The target is a ChrR-like cupin domain-containing protein from Hyphomicrobiales. The binding site is made of loops, where valine, leucine and proline side chains lie among charged residues and exposed backbone.

Target sequence: MADIACSDDSAAPAAPNRTAGMAFPIDPGTGKEHREFFEIDEVDGWVEVAPGIEAKVLAGSIDEAARKGHLNRLVRWAPHARIDEVKVHDFYEEVFVARGSLIVAAQTPPHTPETFNAPSFACRPPGALHGPFQAGPDGCLLFETQFYL

Starting minibinder, 82 residues: SDDRDAAREGETPEERLERRMQRMRRRAAILIRIFLRRGAPVEDFLEQAKLLLENNGMDEDDQEELLAEFKKAFLEEKAARQ

All structures and binding effects here are computed, not measured.

In the starting model, the binder's helix 1 offers Arg23 and Arg27 to target Glu85, rests Ile30 on target Val88, His89 and Asp90, and reaches target Pro126 with Ile34 and Arg38. Helix 2 gathers Leu52, Asn55 and Asn56 around target Val86. Edits are always in the binder, and each mutant is made from the best design so far and compared with it.

I30H, in helix 1, is predicted to be very harmful. The isoleucine lies against target Val88, His89 and Asp90, and with histidine there is no reliable model of the complex. A flat, more polar ring is probably a poor substitute for a branched hydrocarbon on this stretch of loop. Ile30 stays.

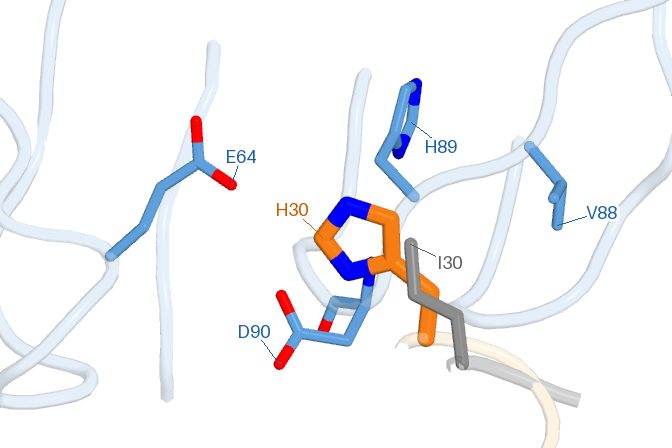
I30H beside target Glu64, Val88, His89 and Asp90, with the old side chain gray, the new one orange and target residues blue. The close-ups each come from a single predicted structure, whose polar contacts are dashed; the text goes by what most predictions agree on, which may be fewer bonds.

R33Y, a turn further along, is predicted to be harmless but no improvement. Binder Arg33 forms a salt bridge with target Asp90 while pressing against the like-charged target Arg67. Tyrosine still touches Arg67 but gives up both the attraction and the repulsion, which may roughly cancel. The edit is not kept.

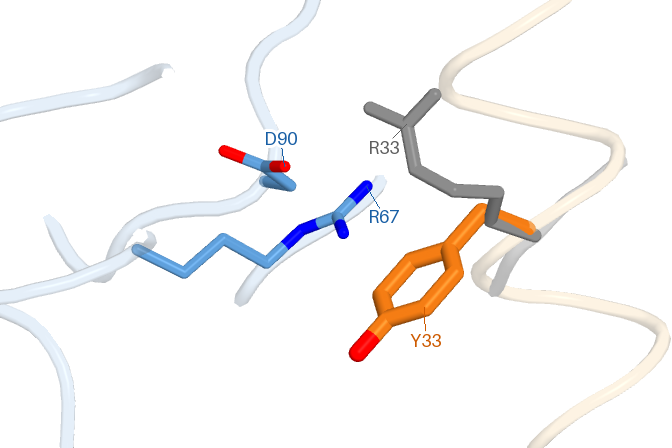
R33Y with target Arg67 and Asp90.

The helix 1 edit L31S is predicted to diminish binding. Leucine covers target Gly127 and Leu129, whereas the serine mutant cannot be placed on the target with confidence. Serine is small, polar and less inclined to form a helix, so the cost could lie in the interface, the binder's own fold or both.

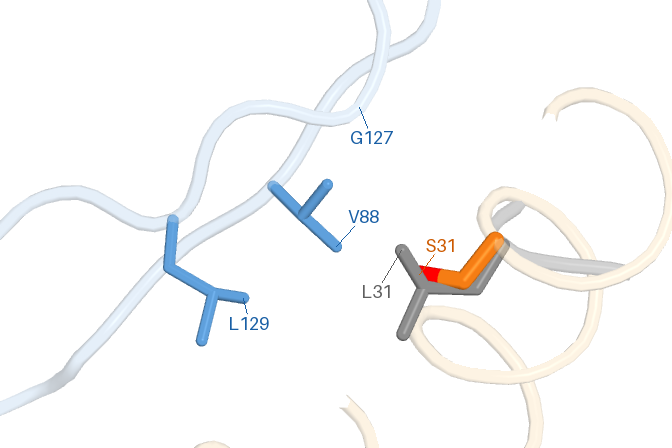
L31S with target Val88, Gly127 and Leu129.

With N56L, in helix 2, predicted binding is about unchanged. Asparagine hydrogen-bonds to the backbone of target Val86, while leucine only leans on target Glu85. The binder shifts, bringing its Arg20 to Glu85 and its Gln48 and Leu51 to target Leu129, while its Ile30 and Asn55 lose some contact. The exchange appears even, and Asn56 stays.

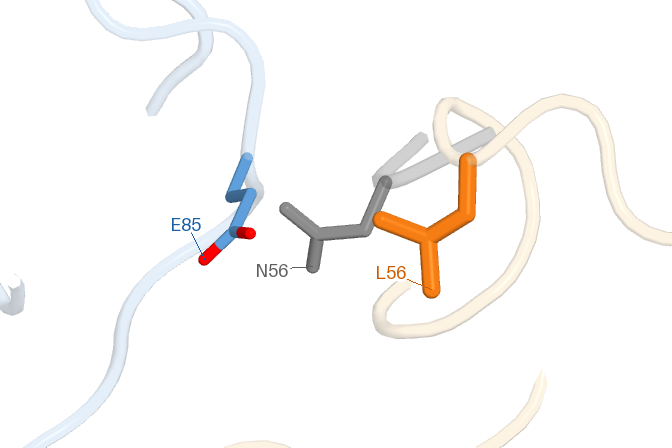
N56L near target Glu85, with the old binder laid onto the new pose.

D3N, in the binder's N-terminal loop, is predicted to be harmful. Asp3 has no lasting contact with the target, and the mutant yields no dependable bound structure. The edit removes a negative charge with little change in shape, but the contacts do not explain why that matters.

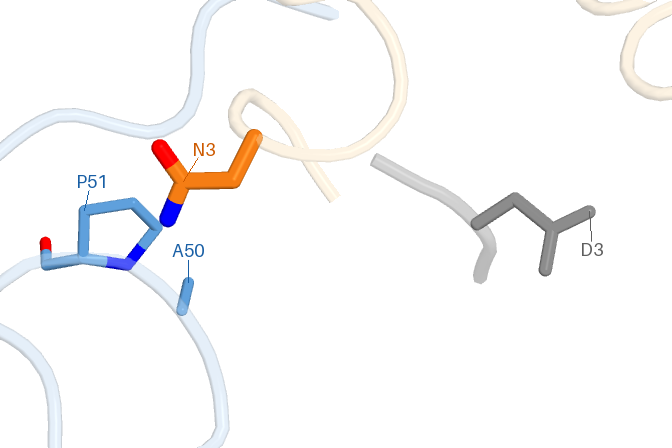
D3N near target Ala50 and Pro51, with the mutant laid onto the earlier design's pose.

Next door, D2Q is predicted to diminish binding. The aspartate only grazes target Lys87, and the glutamine only grazes target Asp84. A weak attraction to the lysine may be lost, though such faint contacts are thin evidence. Both loop aspartates stay.

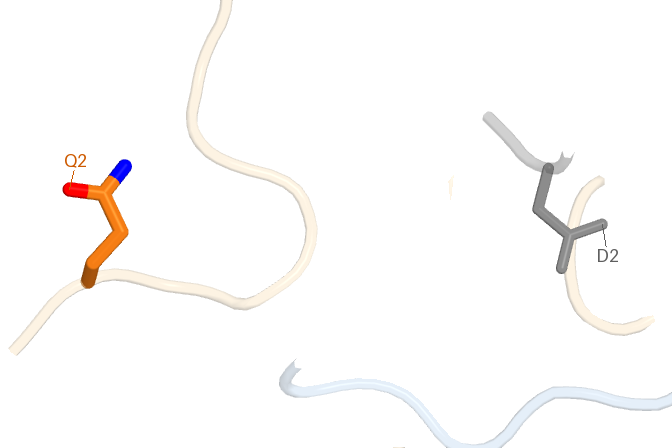
D2Q, with the old binder laid onto the new pose and no target residue close enough to draw.

For L52D, in helix 2, the prediction is sharply diminished binding. Leucine sits against target Val86 and Leu129, and the aspartate mutant has no trustworthy placement. Burying a carboxylate between those nonpolar side chains would strip away its water without supplying a partner, which is the likely problem.

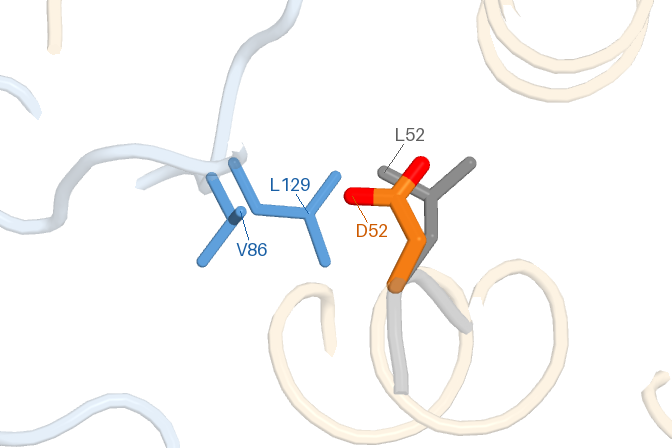
L52D with target Val86 and Leu129, the mutant laid onto the earlier design's pose.

N56F is predicted to be harmless, with no gain. The phenylalanine makes no consistent target contact, so the asparagine's hydrogen bond to the backbone of target Val86 goes unreplaced. A new salt bridge from binder Arg20 to target Glu85 may compensate. The starting sequence remains the best design so far.

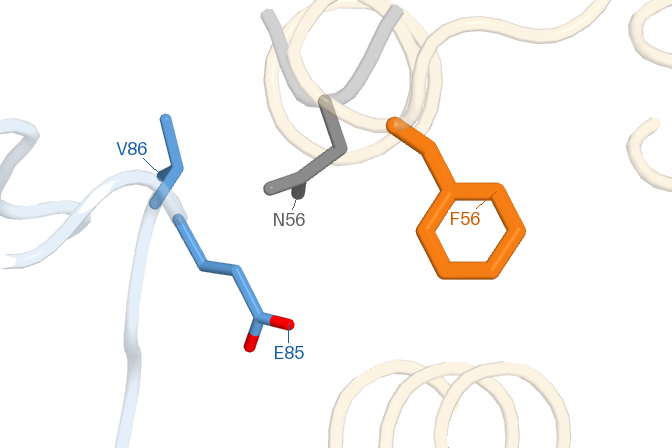
N56F with target Glu85 and Val86.

Back in helix 1, R33K is predicted to boost binding. Unlike arginine, the lysine has no steady interaction with target Arg67 or Asp90, and binder Arg37, a turn away, takes over the salt bridge to Asp90. That handover, absent with tyrosine, may serve the aspartate from a better position. R33K is carried forward.

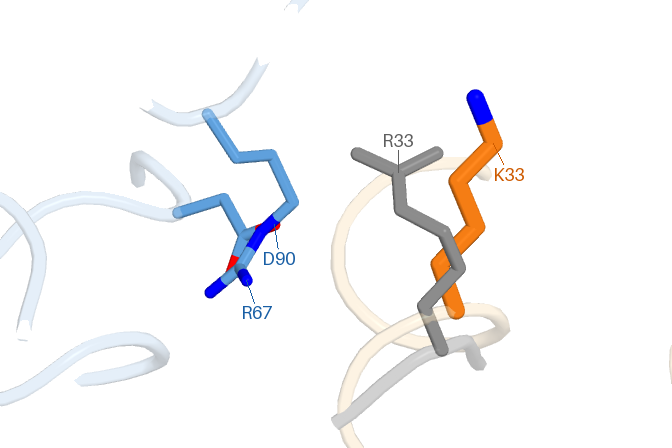
R33K with target Arg67 and Asp90.

On that background, N56K is predicted to be harmful. Lysine loses the hydrogen bond to target Val86 and finds no partner. Binder Leu52 also leaves target Leu129 and binder Asn55 leaves Val86, although binder Leu31 and Leu51 reach Leu129. Since leucine and phenylalanine are tolerated at position 56 in the starting design, the added charge or the disturbed packing is a likelier cause than the missing bond alone.

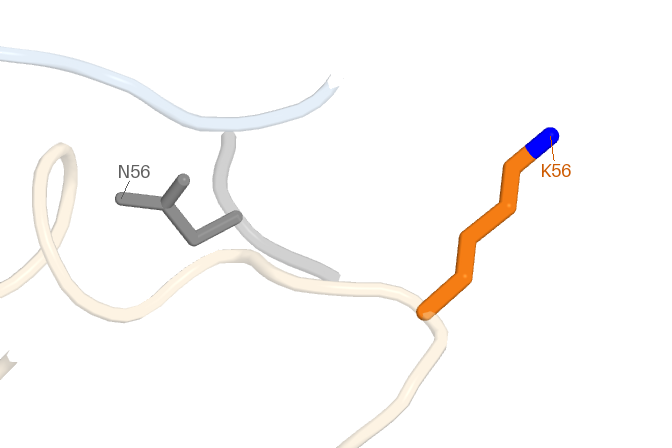
N56K, with the old binder laid onto the new pose and no target residue within drawing range.

R27Y, in helix 1, leaves predicted binding about where it is. Arginine forms a salt bridge with target Glu85 and a hydrogen bond to the backbone of target Val86. Tyrosine instead hydrogen-bonds to Glu85 and lies along it, keeping the contacts with target Lys87 and Val88. A large side chain with a hydrogen-bonding tip seems sufficient, even without charge. Arg27 is retained.

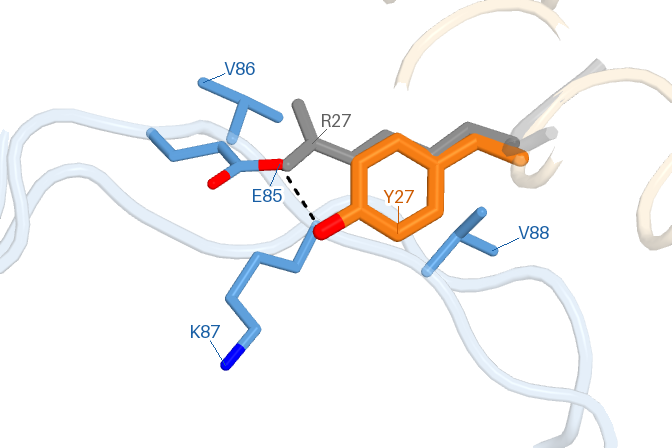
R27Y with target Glu85, Val86, Lys87 and Val88.

The loop edit D2Y is predicted to diminish binding. In this background binder Asp2 has no stable partner, while tyrosine settles on target Ala50 and Pro51. The binder moves, however, and its Arg27 loses contact with target Lys87. As glutamine also fares worse here, the aspartate's charge may matter more than any added contact.

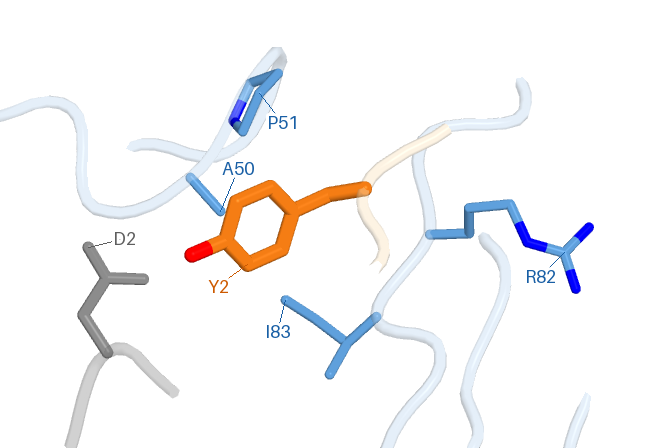
D2Y with target Ala50, Pro51, Arg82 and Ile83, the old binder laid onto the new pose.

At the N-terminus, S1N is predicted to be harmless and no more. Serine has no regular hold on the target, whereas asparagine hydrogen-bonds to the backbone of target Val49. An exposed bond at a chain end probably earns little, since it competes with water and restricts motion. The edit is left behind.

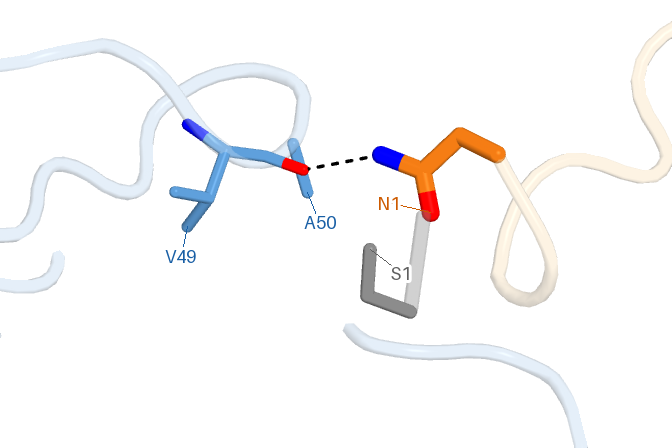
S1N with target Val49 and Ala50, the old binder laid onto the new pose.

In helix 2, L52Y is predicted to be harmful. Leucine now touches target Leu129, and tyrosine reaches target Val86 as well. Yet binder Arg27 loses its hydrogen bond to the Val86 backbone and its contact with target Lys87, suggesting that the bulky ring unsettles the neighboring helix's fit. Leu52 stays.

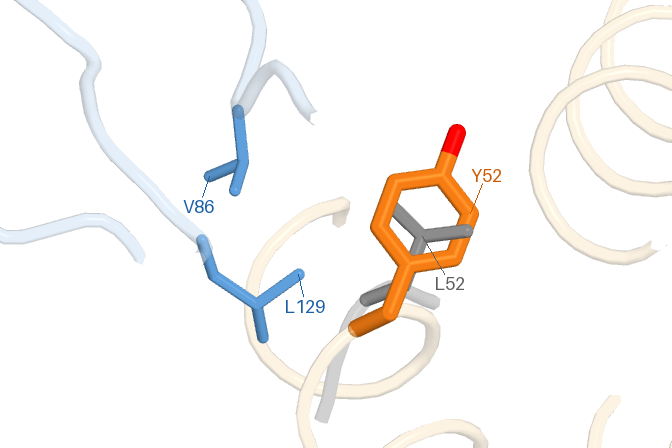
L52Y with target Val86 and Leu129.

A turn along helix 2, N55L is predicted to be helpful. Asparagine touches target Val86 and hydrogen-bonds to the backbone of target Gln107. Leucine nestles against both residues, and binder Leu51 comes onto target Leu129. Broader nonpolar packing seems to outweigh the lost hydrogen bond, and leucine also favors a helix more than asparagine does. The best design so far becomes R33K/N55L.

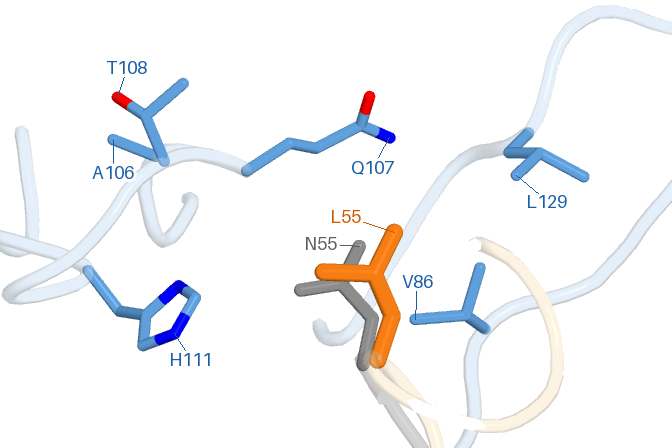
N55L among target Val86, Gln107, His111 and Leu129.

I30V is predicted to diminish binding. Valine keeps the contacts with target Val88 and His89 but, being a carbon shorter, no longer reaches target Asp90. Taken with the histidine mutant, this suggests that the position needs both the nonpolar character and the reach of isoleucine, which is kept.

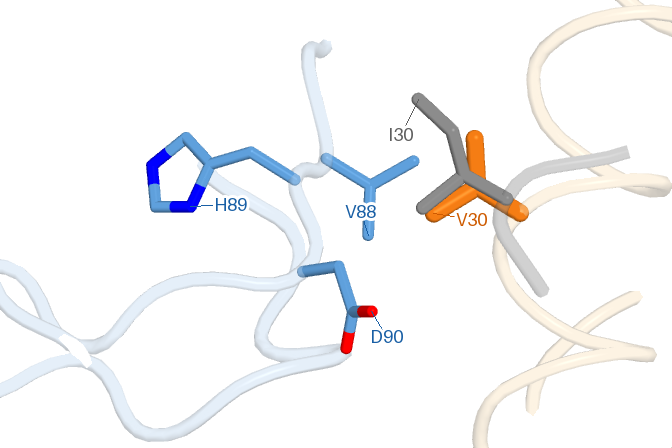
I30V with target Val88, His89 and Asp90.

Earlier in helix 1, R20K is predicted to boost binding. Arginine and lysine both merely brush target Glu85, the charge is the same and no other contact changes, so the interface offers no clear explanation. The edit joins R33K/N55L in the best design so far.

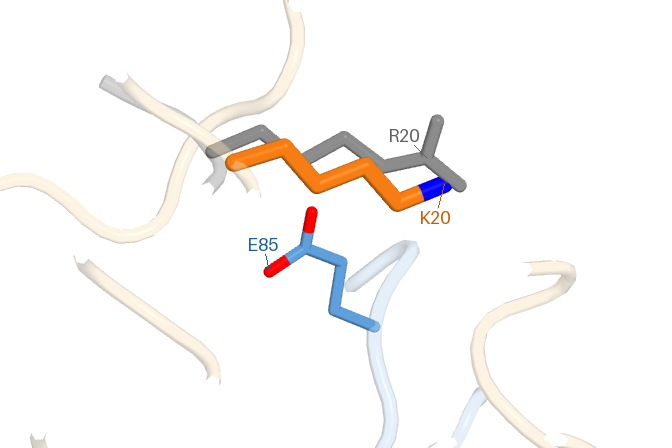
R20K with target Glu85.

Tried again with Lys20 and Leu55 in the binder, L52Y is predicted to be very harmful. Tyrosine again adds target Val86 to leucine's contact with target Leu129, and binder Arg27 again loses its hydrogen bond to the Val86 backbone. This time Arg27 also stops lying against target Glu85 and comes close to the positive charge of target Lys87. That repulsion may contribute to the larger penalty, and the edit is dropped.

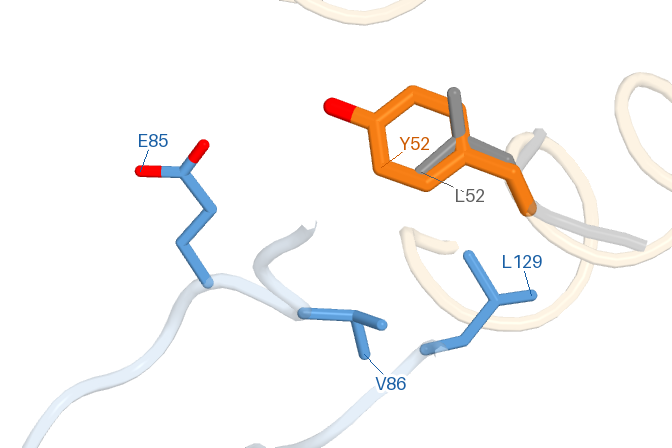
L52Y with target Glu85, Val86 and Leu129.

The best design overall is R20K/R33K/N55L, which is predicted to bind far better than the start and has a confidently modelled interface.

Final sequence: SDDRDAAREGETPEERLERKMQRMRRRAAILIKIFLRRGAPVEDFLEQAKLLLELNGMDEDDQEELLAEFKKAFLEEKAARQ

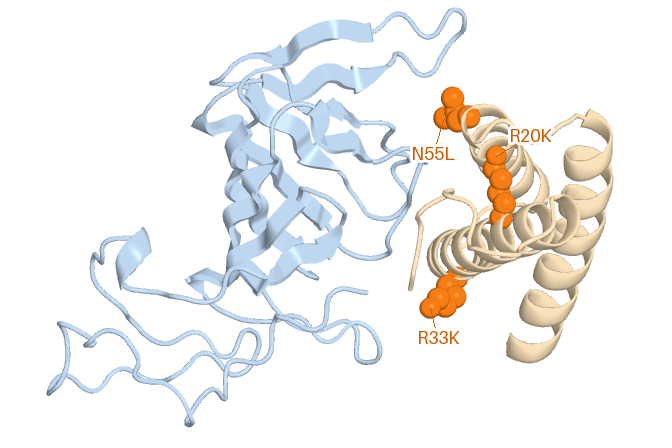
The final complex, with the target pale blue, the binder pale orange and the side chains changed by R20K/R33K/N55L as orange spheres.

For this target, the predictions favor a helix that meets the acidic residues with long polar side chains and covers the loop between them with hydrocarbon. Binder Arg23 and Arg27 pair with target Glu85, though tyrosine is tolerated at 27. Binder Ile30 spans target Val88 to Asp90, and binder Ile34 and Arg38 hold target Pro126 in the model. Lysine is preferred at binder position 33, leaving Asp90 to binder Arg37, and also at 20, for unclear reasons. Leucine does better than serine at 31.

On helix 2, the predictions favor leucines at binder positions 52 and 55, facing target Leu129, Val86 and Gln107, while position 56 accepts asparagine, leucine or phenylalanine. They argue against aspartate or tyrosine at 52, lysine at 56, a shorter or more polar residue at 30, and replacing binder Asp2 or Asp3. Be wary, too, of extra contacts that come at the expense of binder Arg27's fit along the target loop.